Engineer: How does a nanobody grip a surface where exposed hydrophobic side chains lie among charges of both signs? The target is a DUF4440 domain-containing protein from Pseudomonadota.

Target: MDLAAHLLDLETQLHRQDVRADGIALRRLIAEDFFEFGVSGTVWTREAVIEALRGEAFSMREVSDFRLTLLADDVALVTYRGHRVATPHRPSSDSLRSSIWRLREGRWQMQFHQGTPLL

Starting nanobody: QVQLVESGGGLVQAGGSLRLSCGASGTSVTRNIMGWYRQASGKQRELVASINFKGHTQYADSVKGRFTISRDNAKNTVYLQMNSLKPEDTAVYYCKAQKFVNYRLKPYWGQGTQVTVSS

Predicted starting complex, target first:
């Protein structure tokens, strides 16, 4: 499996309900030094994001326009359009997403994430 | 040249079953994210089901438990088994493939096949 397909798989694992409920799986995917700039201006650390994901109501997500840019042998920029599918309790939303993935000790982990809402 | 050809649509009574097929050429279904979308008259096209590179499936809440996406690698074909059909399932059903080209995930669409569920 080439690197782009592998990183798309890892990115989308974080969208799965079963993975979001599994703190061990999340810590394998999210680096210890991870941080995220949230849309409200909050800066999220790994443990804060794991707690937030556990508490968030599940919505189906679609990924389109996924692009890998290999910045270094061990640093990958991932960008895509994310669509969260509407539920009876929550309207759909669209955003542009970016993640930095880093290869350490033979494993890719997400080091940074940010979403920009689309209107 | 990636080409997708849907078949298996038609008129069916409520409670009935139908199996859609999407034959792919110019690519292997195992190297694509394959999906079924539908568009009812006057509505936006929506994701119904998808199957990724590793065989993980997703379903819209409205079809979960009734529809099954699967693939036959030998025939290079993706299926949508639709059981317990309802009039609200009436739509044009489209097959979508997403394949990496130079680290960018690019979409390809079939022409669509009509499914009509009578009450």
């Amino acid at each position: 499996m080439d690197l782009a397909a592998h990183l798309l798989d890892l990115e989308t694992q974080l969208h799965r309900q079963d993975v979001r409920a599994d703190g061990i799986a999340l810590r394998r995917l999210i680096a210890e030094d991870f941080f995220e700039f949230g849309v409200s201006g909050t800066v999220w650390t790994r443990e804060a994001v794991i707690e937030a994901l556990r508490g968030e109501a599940f919505s189906m997500r679609e990924v389109s326009d996924f692009r890998l840019t290999l910045l270094a042998d061990d640093v990958a920029l991932v960008t895509y359009r994310g669509h969260r599918v509407a539920t009876p309790h929550r309207p759909s939303s669209d955003s542009l997403r970016s993640s930095i993935w880093r290869l350490r000790e033979g494993r890719w982990q997400m080091q940074f994430h940010q979403g920009t809402p689309l209107l | 040249q990636v080409q997708l050809v849907e078949s298996g649509g038609g008129l069916v009574q409520a409670g009935g079953s139908l199996r859609l097929s999407c034959g792919a050429s110019g690519t292997s279904v195992t190297r694509n994210i394959m999906g079924w979308y539908r568009q009812a008259s006057g509505k936006q096209r929506e994701l119904v089901a998808s199957i990724n590179f590793k065989g993980h499936t997703q379903y819209a809440d409205s079809v979960k438990g009734r529809f099954t996406i699967s693939r036959d690698n030998a025939k290079n074909t993706v299926y949508l088994q639709m059981n317990s059909l309802k009039p609200e399932d009436t739509a044009v059903y489209y097959c979508k493939a997403q394949k990496f080209v130079n680290y960018r995930l690019k979409p390809y669409w079939g022409q669509g096949t009509q499914v009509t569920v009578s009450s």

Analyst: It has to cover the nonpolar parts while accommodating the charges. Every structure and outcome here is a computed prediction, with no laboratory measurement behind it. Numbering runs sequentially along each chain, without an antibody scheme.

Engineer: The first trial is Lys54His+His56Asp+Gln58Glu+Leu105Arg. In CDR2, Lys54 forms a salt bridge with target Asp9, His56 hydrogen-bonds to target Arg16, and Gln58 touches target Met60. CDR3's Leu105 rests against target Leu8 and Phe66.

Analyst: The set is computed to be strongly unfavorable, with no reliable pose. Placing a charge against hydrophobic residues is a plausible cause, but four mutations share the result.

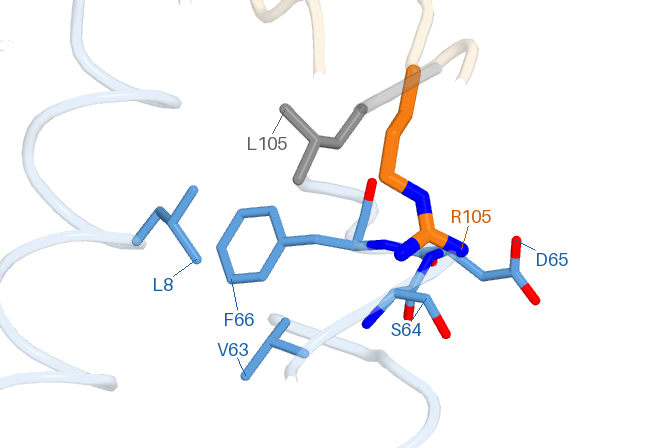
Leu105Arg overlaid on the earlier pose, with the old side chain gray, the new one orange, and target residues, including Leu8 and Phe66, blue. Throughout, dashed lines are the polar contacts of just the one model drawn; some don't hold up in repeat predictions, and the text doesn't count them.

Engineer: What about Tyr103Asn+Arg104Asn in CDR3? Tyr103 touches target Ala4 and Leu68, sharing a backbone hydrogen bond with the latter, and Arg104 lies against target Arg67.

Analyst: This pair is computed to be favorable and becomes the baseline. Asn103 keeps the backbone bond, while Asn104 hydrogen-bonds to target Arg67. Relief of charge repulsion probably helps, though neither mutation is isolated.

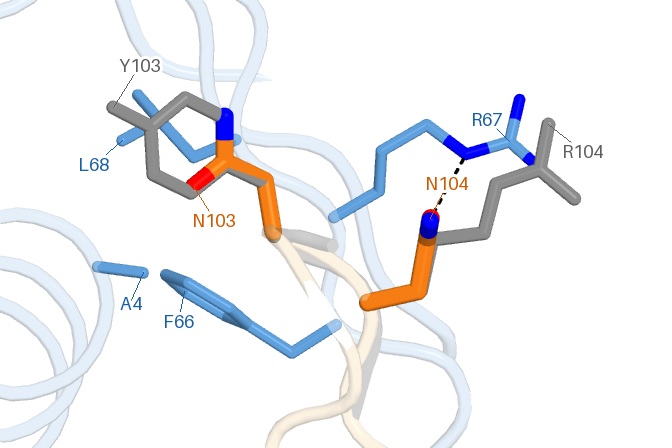
Tyr103Asn+Arg104Asn beside target Ala4, Arg67 and Leu68.

Engineer: Phe53Met replaces a CDR2 ring that sits against target Ala5 and Leu8.

Analyst: It is computed to be favorable and is carried forward. Methionine only grazes those helix residues, but binder Tyr37 gains contact with target Glu62, and binder Lys96 forms a salt bridge to it. A flexible side chain may let the nanobody settle differently.

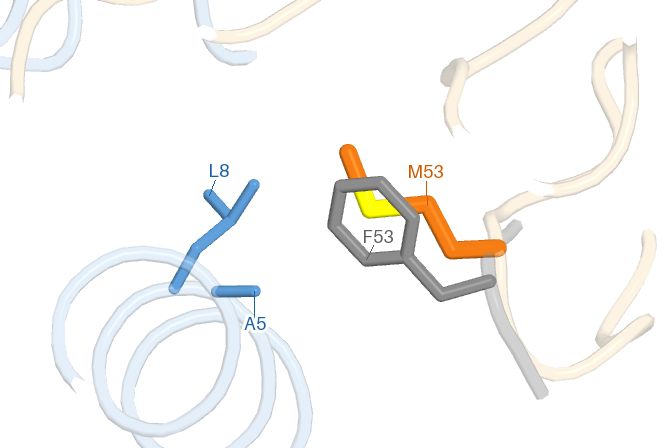
Phe53Met beside target Ala5 and Leu8.

Engineer: And Lys96Ser, at the CDR3 residue paired with target Glu62?

Analyst: That is computed to be strongly unfavorable. Serine makes no lasting contact, and binder Gln58 loses a hydrogen bond to the backbone of target Arg61. Lysine's reach and charge apparently anchor this region.

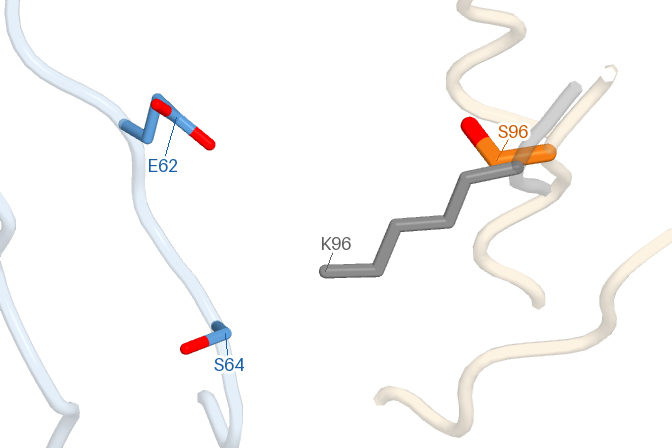
Lys96Ser near target Glu62 and Ser64.

Engineer: Tyr59Val changes a CDR2 residue that just brushes target Met60.

Analyst: The computed effect is neutral, so the baseline stays. Valine's contact is equally faint, suggesting that the ring contributes little.

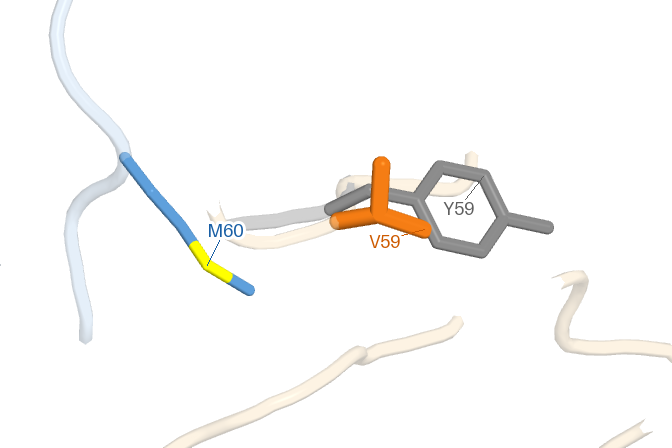
Tyr59Val near target Met60.

Engineer: How does Lys54Gly+Val101Ile+Asn103Glu+Asn104Arg fare? Lys54, Asn103 and Asn104 engage target Asp9, Leu68 and Arg67 respectively, while Val101 has no regular partner.

Analyst: Together they are computed to be strongly unfavorable. Glu103 retains the backbone bond and Ile101 remains unengaged. Gly54 loses the salt bridge and Arg104 again faces a like charge, either of which could be costly.

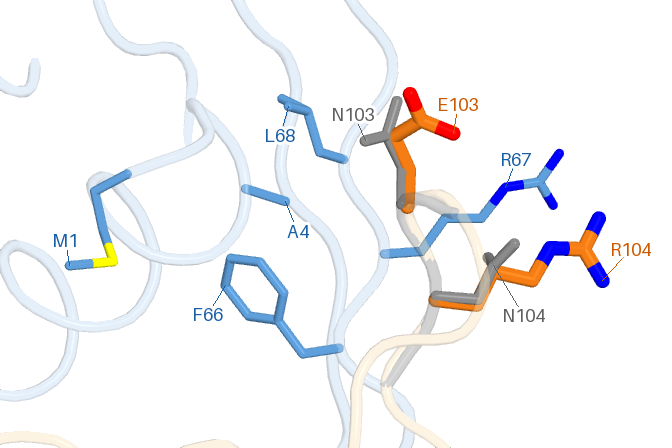
Asn103Glu+Asn104Arg beside target Arg67 and Leu68.

Engineer: Next is Ile33Leu+Ser50Thr+Phe100Tyr+Asn102Leu. CDR1's Ile33 touches target Leu8, Ser50 grazes target Met60, and CDR3's Phe100 covers target Ala4, Ala5, Leu8 and Phe66. Asn102 lacks a stable contact.

Analyst: The computed result is highly unfavorable, and the nanobody's placement becomes uncertain. Tyrosine's hydroxyl may suit that nonpolar patch poorly, although the other mutations could matter too.

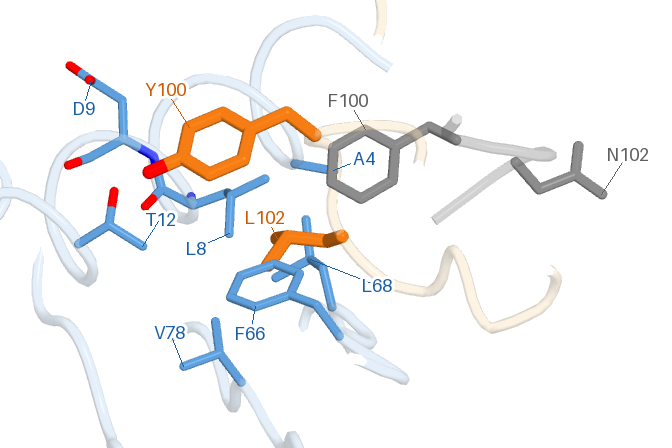
Phe100Tyr+Asn102Leu overlaid on the earlier pose, near target Ala4, Leu8 and Phe66.

Engineer: And Asn102Thr+Leu105Asn? Of these two, only Leu105 holds the target, through packing and a backbone hydrogen bond with its Phe66.

Analyst: This is computed to be strongly unfavorable, leaving no dependable pose. A polar amide at 105 probably cannot replace leucine's hydrophobic packing, though Thr102 may contribute.

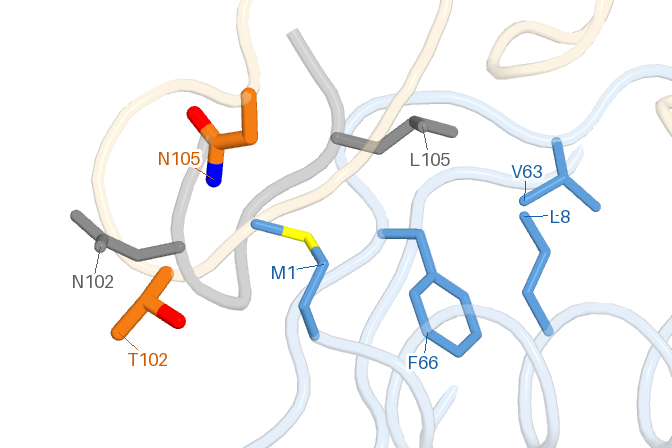
Asn102Thr+Leu105Asn overlaid on the earlier pose, near target Leu8 and Phe66.

Engineer: Tyr59Met+Leu105Phe alters the same leucine, along with the light contact to target Met60.

Analyst: It too is computed to be strongly unfavorable, with the pose unresolved. Phenylalanine is hydrophobic, so size or shape may also matter at 105, assuming Met59 is harmless.

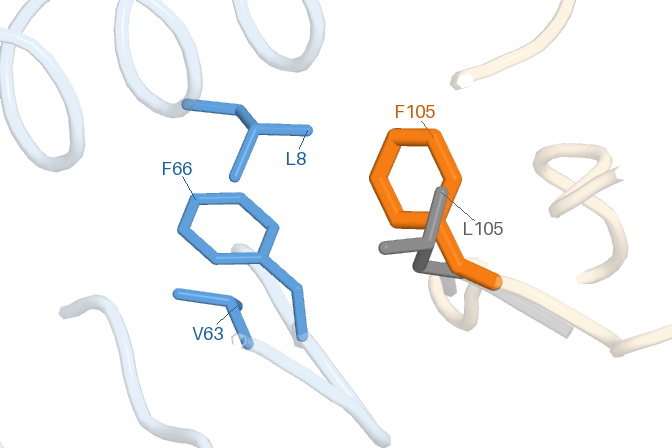
Leu105Phe near target Leu8, Val63 and Phe66.

Engineer: What does Asn103Ile do alone? Asn103 touches target Leu68 and bonds to its backbone.

Analyst: This single mutation is computed to be highly unfavorable, and no clear pose emerges. Isoleucine branches next to the backbone and might disturb a pairing that tyrosine, asparagine and glutamate all preserve.

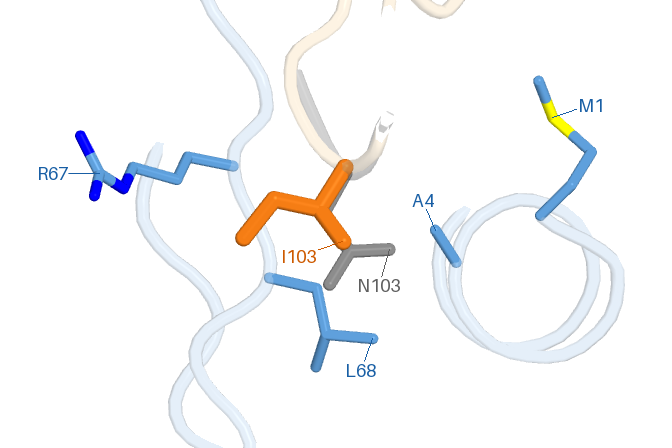
Asn103Ile near target Ala4, Arg67 and Leu68.

Engineer: Consider Ile33Val+Tyr59Phe. Ile33 leans on target Leu8, and Tyr59 skims target Met60.

Analyst: The pair is computed to be neutral and is not kept. Both new residues touch those partners only lightly, so close packing at 33 seems dispensable.

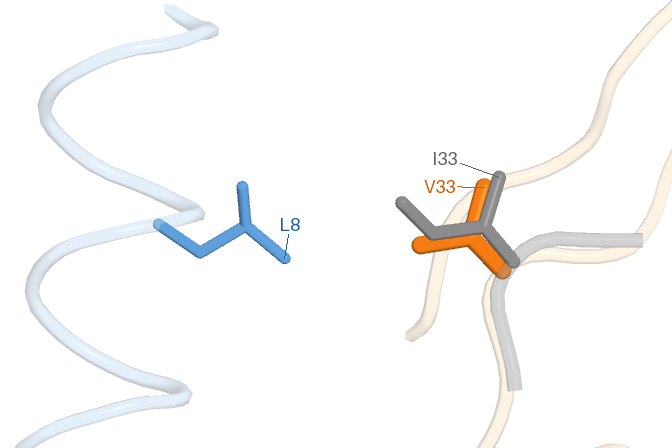
Ile33Val beside target Leu8.

Engineer: Then comes Ile33Val+Gln58Glu+Phe100Ile+Asn102Asp. Ile33 meets target Leu8, Gln58 contacts target Met60 and the Arg61 backbone, Phe100 covers the nonpolar patch, and Asn102 is unengaged.

Analyst: This combination is computed to be favorable and becomes the baseline. Ile100 retains target Ala4, Ala5 and Phe66, Val33 grazes target Leu8, Glu58 keeps its packing without the hydrogen bond, and Asp102 stays free. Binder Asn103 and Asn104 gain packing against target Ala4 and Arg67 respectively. A smaller residue at 100 may let CDR3 sit closer, but no single mutation can take credit.

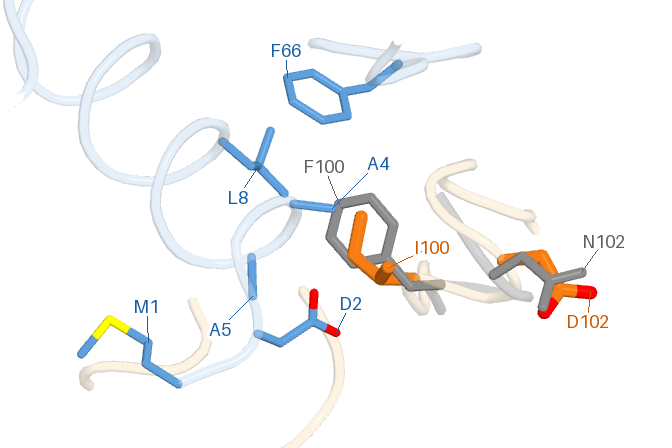
Phe100Ile+Asn102Asp near target Ala4, Ala5, Leu8 and Phe66.

Engineer: What of Lys96Tyr+Leu105Asn? Lys96 pairs with target Glu62, and Leu105 lies against target Leu8 and Phe66.

Analyst: The computed outcome is strongly unfavorable. The nanobody adopts another pose, with Tyr96 hydrogen-bonding to target Glu47, and Asn105 meeting target Phe35 and the Asp33 backbone. Removing two apparent anchors probably releases the original site.

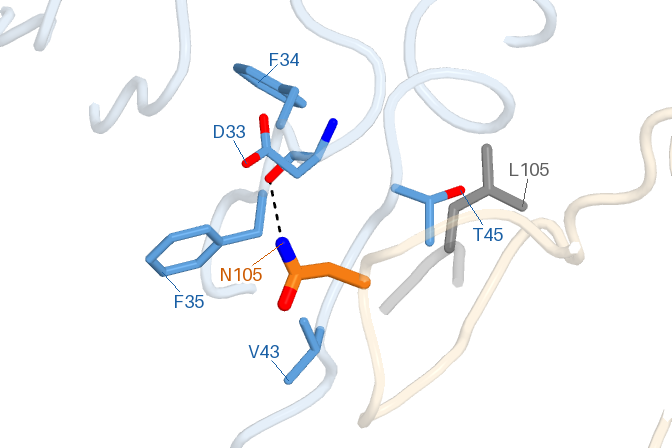
Leu105Asn near target Asp33 and Phe35, with the old binder overlaid on the new pose.

Engineer: Take Asn52Ser+Ile100Leu+Asn103Tyr+Asn104Arg. CDR2's Asn52 brushes target Asp9, while the others span target Ala4, Ala5 and Phe66 through Leu68.

Analyst: These are computed to be strongly unfavorable. Leu100 and Tyr103 preserve their contacts, but Ser52 has no lasting partner and binder Tyr37 loses its packing against target Glu62. Repulsion between Arg104 and target Arg67 is again a suspect.

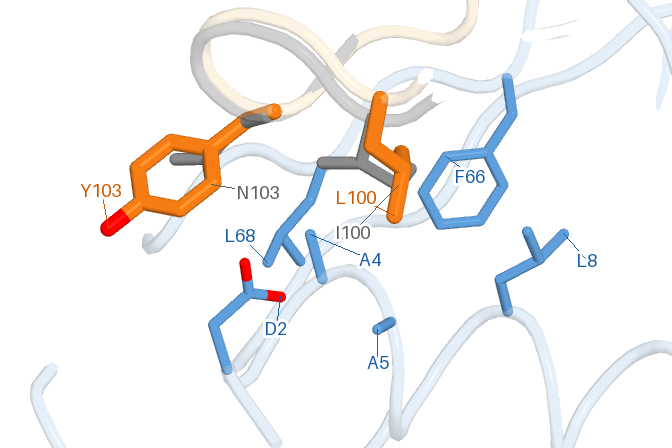
Ile100Leu+Asn103Tyr near target Ala4, Ala5, Phe66 and Leu68.

Engineer: And Tyr59Phe+Asn103Ser? Tyr59 grazes target Met60, and Asn103 contacts target Ala4 and Leu68.

Analyst: They are computed to be highly unfavorable, without a trustworthy pose. Phe59 appears in a neutral trial, which points toward Ser103, though the contacts do not explain why.

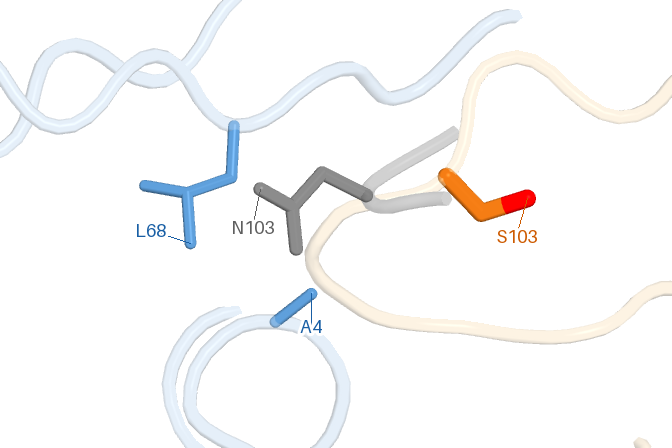
Asn103Ser overlaid on the earlier pose, near target Ala4 and Leu68.

Engineer: Tyr59Trp+Asn104Tyr changes the residues skimming target Met60 and resting on target Arg67.

Analyst: This trial is computed to be neutral, and the baseline stands. Trp59 remains peripheral, while Tyr104 touches target Arg67 and hydrogen-bonds to target Asp65. Position 104 seems to have room for a large uncharged residue.

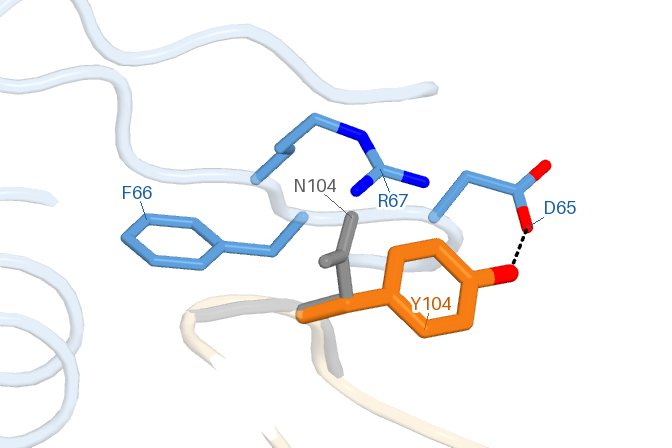
Asn104Tyr beside target Asp65 and Arg67.

Engineer: Which design is best overall?

Analyst: The one carrying Ile33Val+Phe53Met+Gln58Glu+Phe100Ile+Asn102Asp+Tyr103Asn+Arg104Asn. It is computed to be far more favorable than the start, with a confidently predicted interface.

Final nanobody: QVQLVESGGGLVQAGGSLRLSCGASGTSVTRNVMGWYRQASGKQRELVASINMKGHTEYADSVKGRFTISRDNAKNTVYLQMNSLKPEDTAVYYCKAQKIVDNNLKPYWGQGTQVTVSS

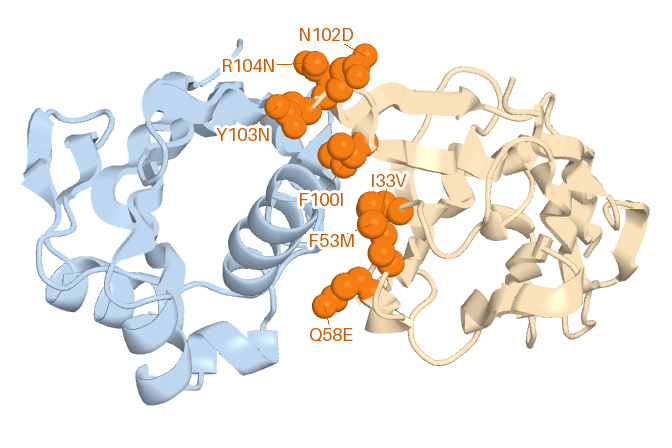
The whole final complex, with the target pale blue, the binder pale orange, and side chains that differ from the start as orange spheres.

Engineer: So what does this target want from a binder?

Analyst: The predictions favor compact hydrophobic side chains, Ile100 and Leu105, over target Ala4, Ala5, Leu8 and Phe66, with Asn103 and Leu105 bonding to the target strand's backbone. They favor lysines at 54 and 96 opposite target Asp9 and Glu62, and an uncharged residue at 104 beside target Arg67. Framework Tyr37 and Leu47 add support around target Met60 and Glu62, while binder position 59 seems permissive.

They disfavor serine at 96 and isoleucine at 103. Combined mutations also argue, less directly, against serine at 103, arginine at 104, and polar, charged or aromatic replacements for Leu105.